Tuning a minibinder against a Spongospora subterranea RGS protein

The target is an RGS domain-containing protein from Spongospora subterranea.

Target sequence: MYKLGKGGQASATNDTKQHELERFLRTEKGFAAFKAHLMKEFSVENLLFWSDVQKFKASCTGDSQMTSSTLQIANDIYHKYLAEEAPLEVNLPSELIKQFRQEIFVLSLDGSTINSNTFDKAAFQILELMKVDSLKRFLLTNPPSWSEFQEENSDRPISIR

Starting binder: MLRMLRRRFWRRVRSREDRERYGPIYDIILELEDSGDPEAYELALELWELAGRIYYRRVLREQ

Structure prediction before any mutation:
């Protein structure tokens, strides 16, 4: 994982850190444990948003054609997390949230402003927020789910390359 | 931690009905926090956890 001075290794180190939380959250135990942690912190909407974006992307076919059901999923995400007064409103930079409210979901009469990448930047921002804030406190509790996750991934190359 | 939880709580609990529903437990939590007793502080954290689970169960159900 960590490298000693190679540019490609620095890039791989950053990718590995970003992927580590994502991989943890894709495990059943990891998702459940982190969800419980975020509920205690009144911030579980961050994880739910990220998860719903992953489901939306999975519902998009390889043809990139938006079906009515996929558009419905995108609209549900918008109204749950991004719209003004959304019941599970997530905290995003004002510039990004304005794009959703004033451009992408205002002009979507036929879904022309919506594609499989519509939420990618927002999901990335929310994942980074969870990494720098909630994950740090989660790890201080020495959660068994995290230890088990790291054991299962111990055969992944890190510093020995 | 408790300051962050208070900020997040009041961001979510905006309607008059919700404020009436959760206001009394918030007052109890504040008294526990202000006592300076470590056991009271642990109880305040547990009450925050319970309040969060109940709140999100209702909000997620109403979607």
């Amino acid at each position: 994982m960590y490298k000693l001075g190679k540019g490609g290794q620095a890039s791989a180190t950053n990718d590995t850190k970003q992927h580590e939380l994502e991989r943890f959250l894709r495990t059943e135990k990891g998702f459940a444990a982190f969800k419980a942690h975020l509920m205690k912190e009144f911030s579980v909407e961050n994880l739910l948003f990220w998860s719903d974006v992953q489901k939306f992307k999975a519902s998009c076919t390889g043809d990139s054609q938006m079906t009515s059901s996929t558009l419905q999923i995108a609209n549900d995400i918008y109204h749950k997390y991004l719209a003004e007064e959304a019941p599970l409103e997530v905290n995003l930079p004002s510039e990004l949230i304005k794009q959703f409210r004033q451009e992408i979901f205002v002009l979507s009469l036929d879904g022309s402003t919506i594609n499989s990448n519509t939420f990618d930047k927002a999901a990335f921002q929310i994942l980074e927020l969870m990494k720098v804030d909630s994950l740090k406190r989660f790890l201080l509790t020495n959660p068994p789910s995290w230890s088990e996750f790291q054991e299962e991934n111990s055969d992944r190359p890190i510093s020995i390359r | 931690m408790l300051r962050m939880l208070r900020r997040r709580f009041w961001r979510r609990v905006r309607s008059r009905e919700d404020r009436e529903r959760y206001g009394p437990i918030y007052d109890i939590i504040l008294e526990l926090e202000d006592s300076g007793d470590p056991e009271a502080y642990e109880l305040a954290l547990e009450l925050w956890e319970l309040a969060g689970r109940i709140y999100y169960r209702r909000v997620l159900r109403e979607q």

Every structure and binding outcome here is a computer prediction, not a measurement.

If we swap in R8L, does the binder hold onto the target any differently?

Result: Yes, its predicted hold weakens. R8, on the binder's first helix, forms salt bridges with target E41 and D133, hydrogen bonds to the E41 backbone and S43, and rests against F42. Leucine can supply none of those polar links, which may be why the model no longer places the binder reliably.

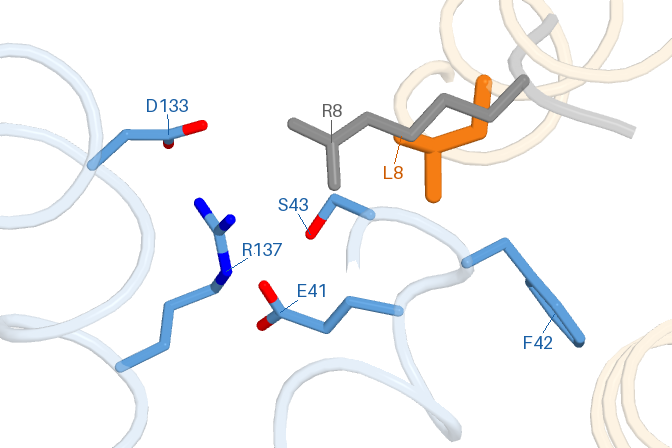
R8L, with the old side chain in gray, the new one in orange, and target E41, F42, S43, D133 and R137 in blue. Each close-up shows one of several predicted models, with close polar atoms joined by dashes; some don't hold up in repeat predictions, and the text doesn't count them.

Would E49Q+L60V disrupt binding to the target?

Result: Yes, predicted binding suffers. Both positions are on the binder's third helix, where E49 lies against target K40 and L60 meets target L48 and L88. The variant has no dependable pose. Valine may be too short to reach the two leucines, but we cannot separate its effect from the glutamine's.

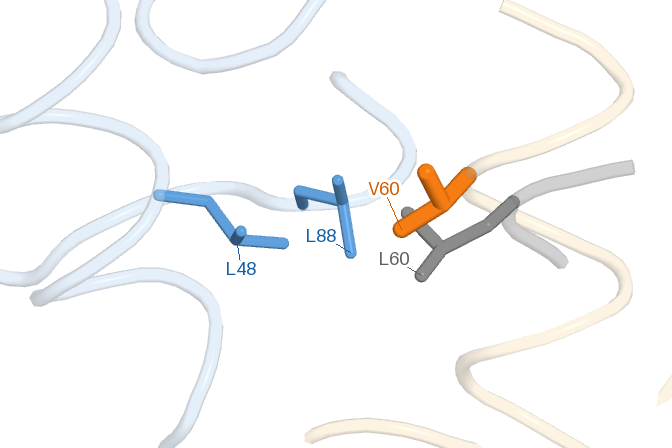
L60V beside target L48 and L88.

How would you characterise the impact of R53A on the bound state?

Result: The modelled bound state is essentially unaltered. R53, on the third helix, leans on target M39, whereas alanine makes no lasting contact. That interaction seems dispensable, and the starting design remains the incumbent, our best so far.

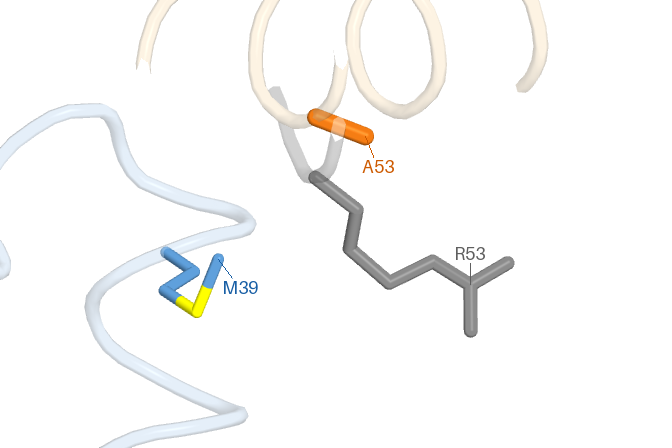
R53A beside target M39.

After E49G, how well does this binder bind?

Result: Far better, by prediction, and this variant becomes the incumbent. The glutamate lay against target K40, which glycine only grazes. Removing an acid near a lysine might seem costly, but the pair had no salt bridge to lose. Perhaps dropping the side chain lets the third helix settle more comfortably against the target.

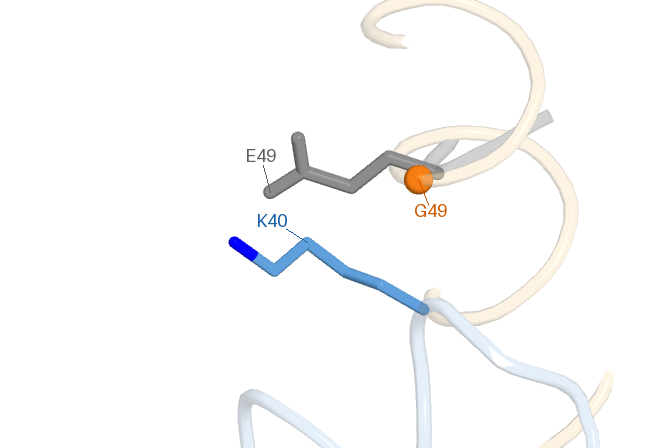
E49G beside target K40.

Any binding penalty from E17R+L45I?

Result: None; the model predicts a bonus, and both mutations are kept. Binder positions 17 and 45, on the second and third helices, make no sustained target contact before or after. Elsewhere, binder R12 gains contact with target F42, while binder V59 loses contact with target L88. The benefit is probably indirect, and neither mutation can take the credit alone.

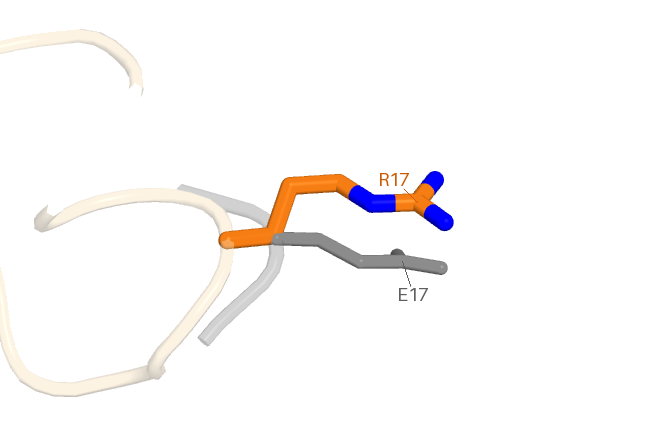
E17R, with no target residue near enough to draw.

Does R57E weaken binding?

Result: No, predicted binding looks about the same, so the incumbent stays. Arginine and glutamate both just brush target M39 from the third helix. With only an uncharged neighbour in marginal reach, reversing the charge seems to matter little.

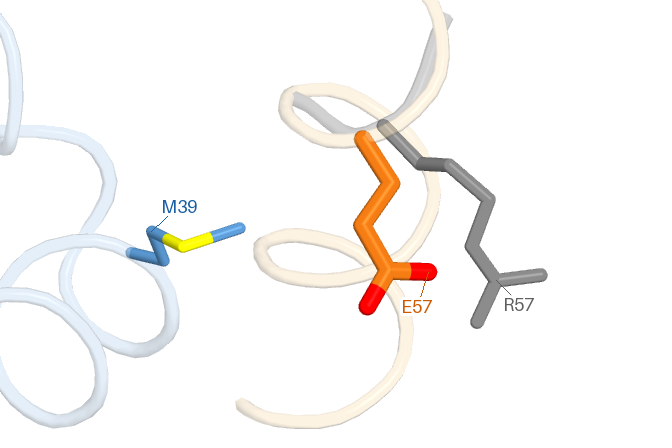
R57E beside target M39.

If we swap in W48Y, does the binder hold onto the target any differently?

Result: Yes, it is predicted to hold on better, giving a new incumbent. The third-helix tryptophan pressed against target F42, while tyrosine only skims F42 and K40. Lighter contact does not explain a gain by itself, though the smaller ring may leave neighbouring residues room to fit.

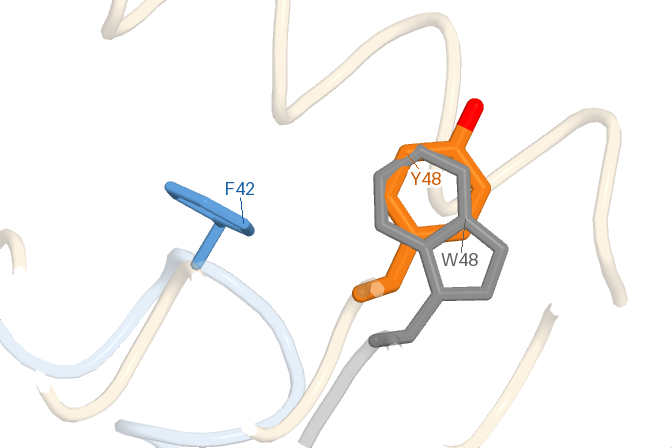
W48Y beside target F42.

Would L60F disrupt binding to the target?

Result: Yes, severely in the model. Binder L60 nestles against target L48 and L88, and with phenylalanine the binder's placement becomes uncertain. Both side chains are hydrophobic, so shape is the likely issue. The earlier setback involving valine is also consistent with a site that suits leucine's particular dimensions.

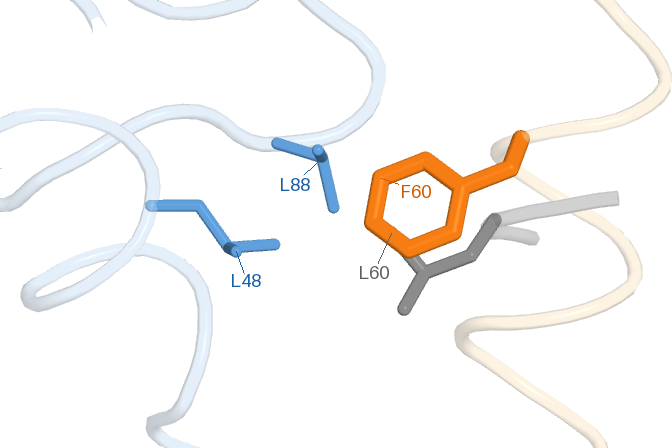
L60F beside target L48 and L88.

How would you characterise the impact of R11L on the bound state?

Result: The computed bound state is much as before, and the mutation is not kept. From the first helix, R11 makes only glancing contact with target E89, V90 and N91. Leucine gives that up at no evident cost, suggesting a peripheral position.

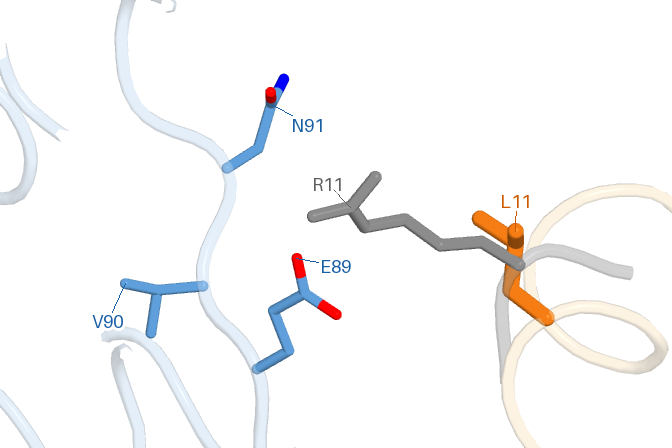
R11L near target E89, V90 and N91.

After G52L, how well does this binder bind?

Result: Probably less well than the incumbent, according to the model. Third-helix G52 sits just within reach of target M39 and F42, and leucine presses on F42. Binder L5, R8 and R53 also gain contact with F42, but binder M1 and M4 lose target R137, and L5 loses target E41. The added bulk seems to shift the binder, trading away contacts at the start of its first helix.

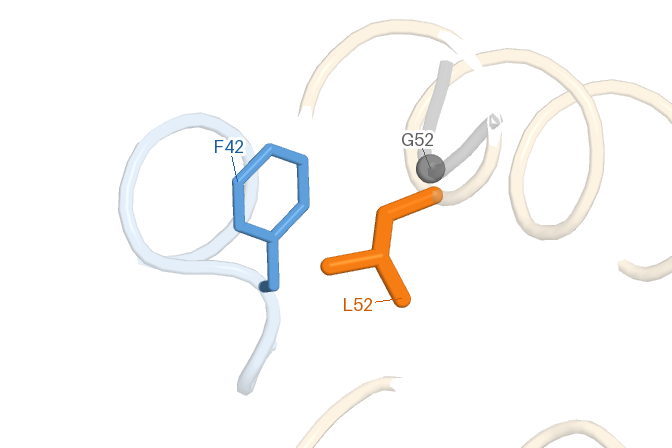
G52L beside target F42, with the old binder laid onto the new pose.

Any binding penalty from L5M+L60V?

Result: Yes, a large predicted penalty. Binder L5 rests on target E41 from the first helix, and binder L60 on target L48 and L88 from the third. With both changed, no reliable pose emerges. L60V has now appeared in two losing pairs, which makes it a suspect, but the methionine could also contribute.

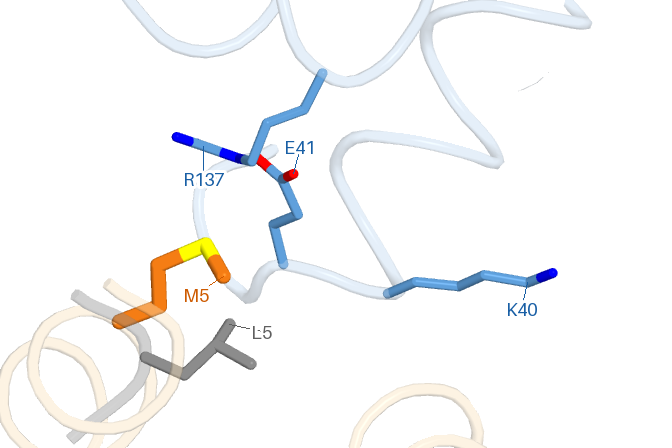
L5M near target K40, E41 and R137.

Does R8A weaken binding?

Result: Yes, predicted binding falls sharply, and the pose becomes uncertain. Alanine cannot make the arginine's salt bridges to target E41 and D133 or its side-chain hydrogen bonds. Since leucine also fared poorly, this polar network looks important, even though it puts R8 near the like charge of target R137.

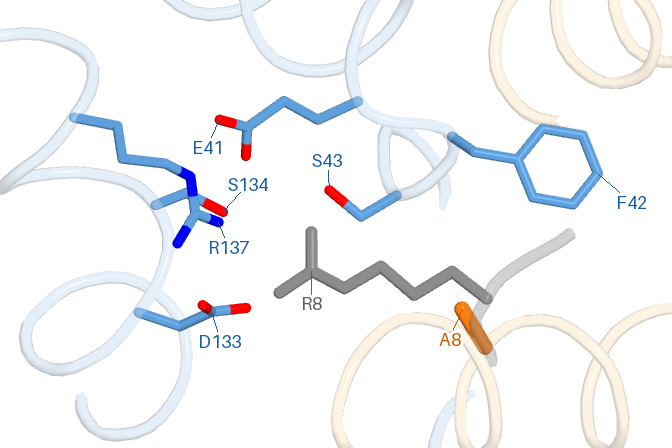
R8A near target E41, F42, S43, D133, S134 and R137.

If we swap in R12K, does the binder hold onto the target any differently?

Result: Yes, the modelled hold improves, and this variant takes over as incumbent. On the first helix, lysine keeps the arginine's salt bridge to target E45 and its contact with F42, but drops a hydrogen bond to the target E89 backbone. That bond appears unnecessary. The slimmer lysine tip may fit better, though the contacts do not show why.

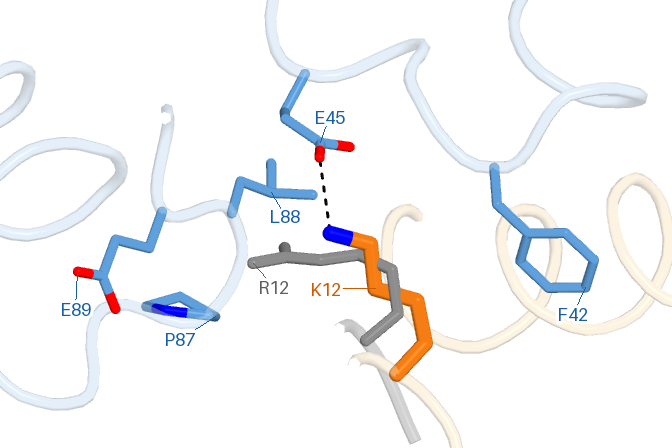
R12K near target F42, E45, P87, L88 and E89.

Would I25V disrupt binding to the target?

Result: No, predicted binding looks undisturbed, and the incumbent stands. Neither residue at this second-helix position engages the target, so trimming one methyl group plausibly goes unnoticed at the interface.

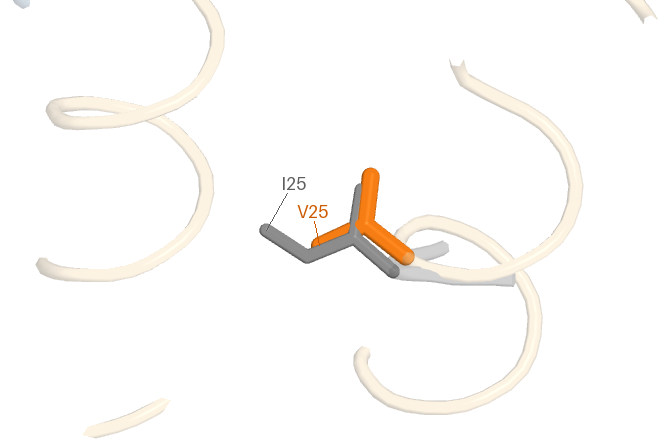
I25V, with no target residue close enough to show.

How would you characterise the impact of L5F on the bound state?

Result: The modelled bound state is strongly destabilised. Phenylalanine lies against target E41 just as leucine did, so the contacts leave the drop unexplained. One possibility is that the rigid ring sits awkwardly beside a glutamate that binder R8 also engages.

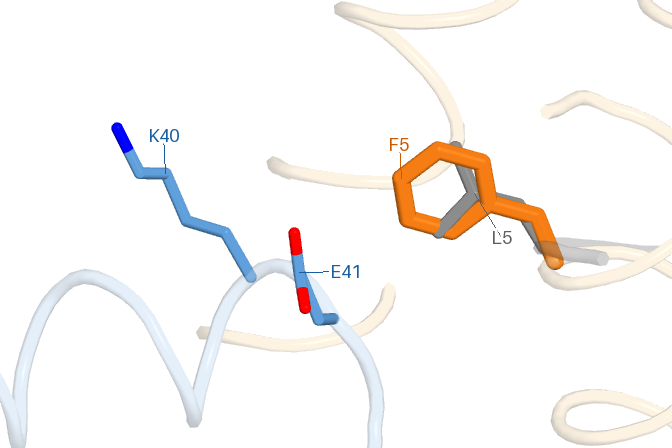
L5F beside target K40 and E41.

After R14K, how well does this binder bind?

Result: About as well as before, by prediction, so the mutation is not kept. Position 14 is in a binder loop, and neither residue stays in contact with the target. Exchanging one positive side chain for another there seems to change little.

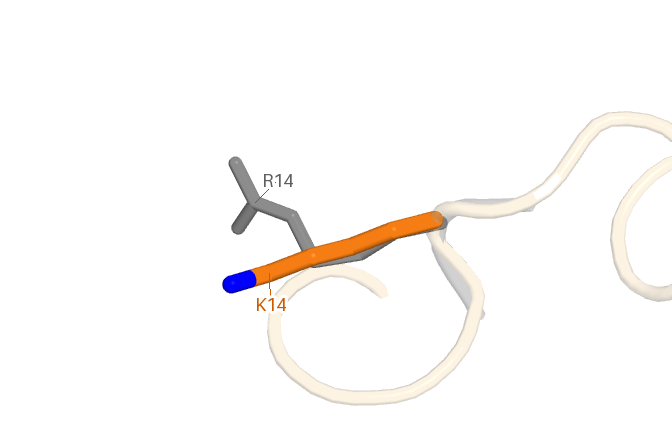
R14K, with no target residue within drawing range.

The best design overall carries R12K+E17R+L45I+W48Y+E49G. It is predicted to bind far better than the start, with a confidently modelled interface.

Final binder: MLRMLRRRFWRKVRSRRDRERYGPIYDIILELEDSGDPEAYELAIELYGLAGRIYYRRVLREQ

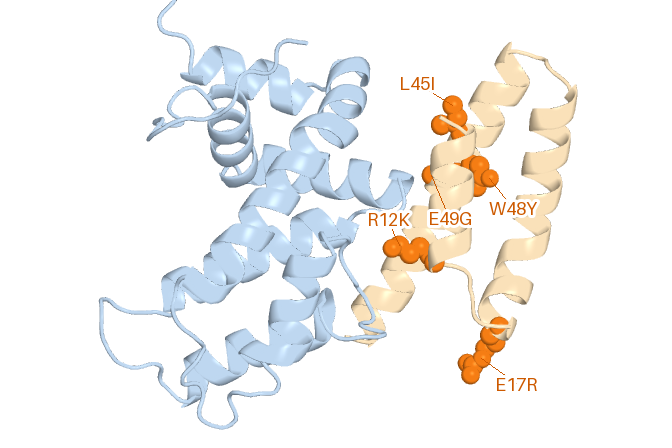
The final complex, with the target in pale blue, the binder in pale orange, and side chains that differ from the start as orange spheres.

So what does this target want? On the binder's first helix, the predictions favor arginine at 8 for target E41 and D133, lysine at 12 for target E45, and leucine at 5 against E41. On the third, they favor leucine at 60 against target L48 and L88. Binder F9, K12, Y55 and Y56 gather around target F42, and Y56 also hydrogen bonds to the backbone of F42 and S43 and to E45. That tyrosine looks central, though no variant tests it.

Near target M39, K40 and F42, the predictions favor less bulk: glycine at binder positions 49 and 52, and tyrosine over tryptophan at 48. Binder positions 11, 14, 25, 53 and 57 tolerate the changes tried. The moves to avoid are nonpolar replacements for R8, phenylalanine at 5 or 60, and leucine at 52, with valine at 60 under suspicion.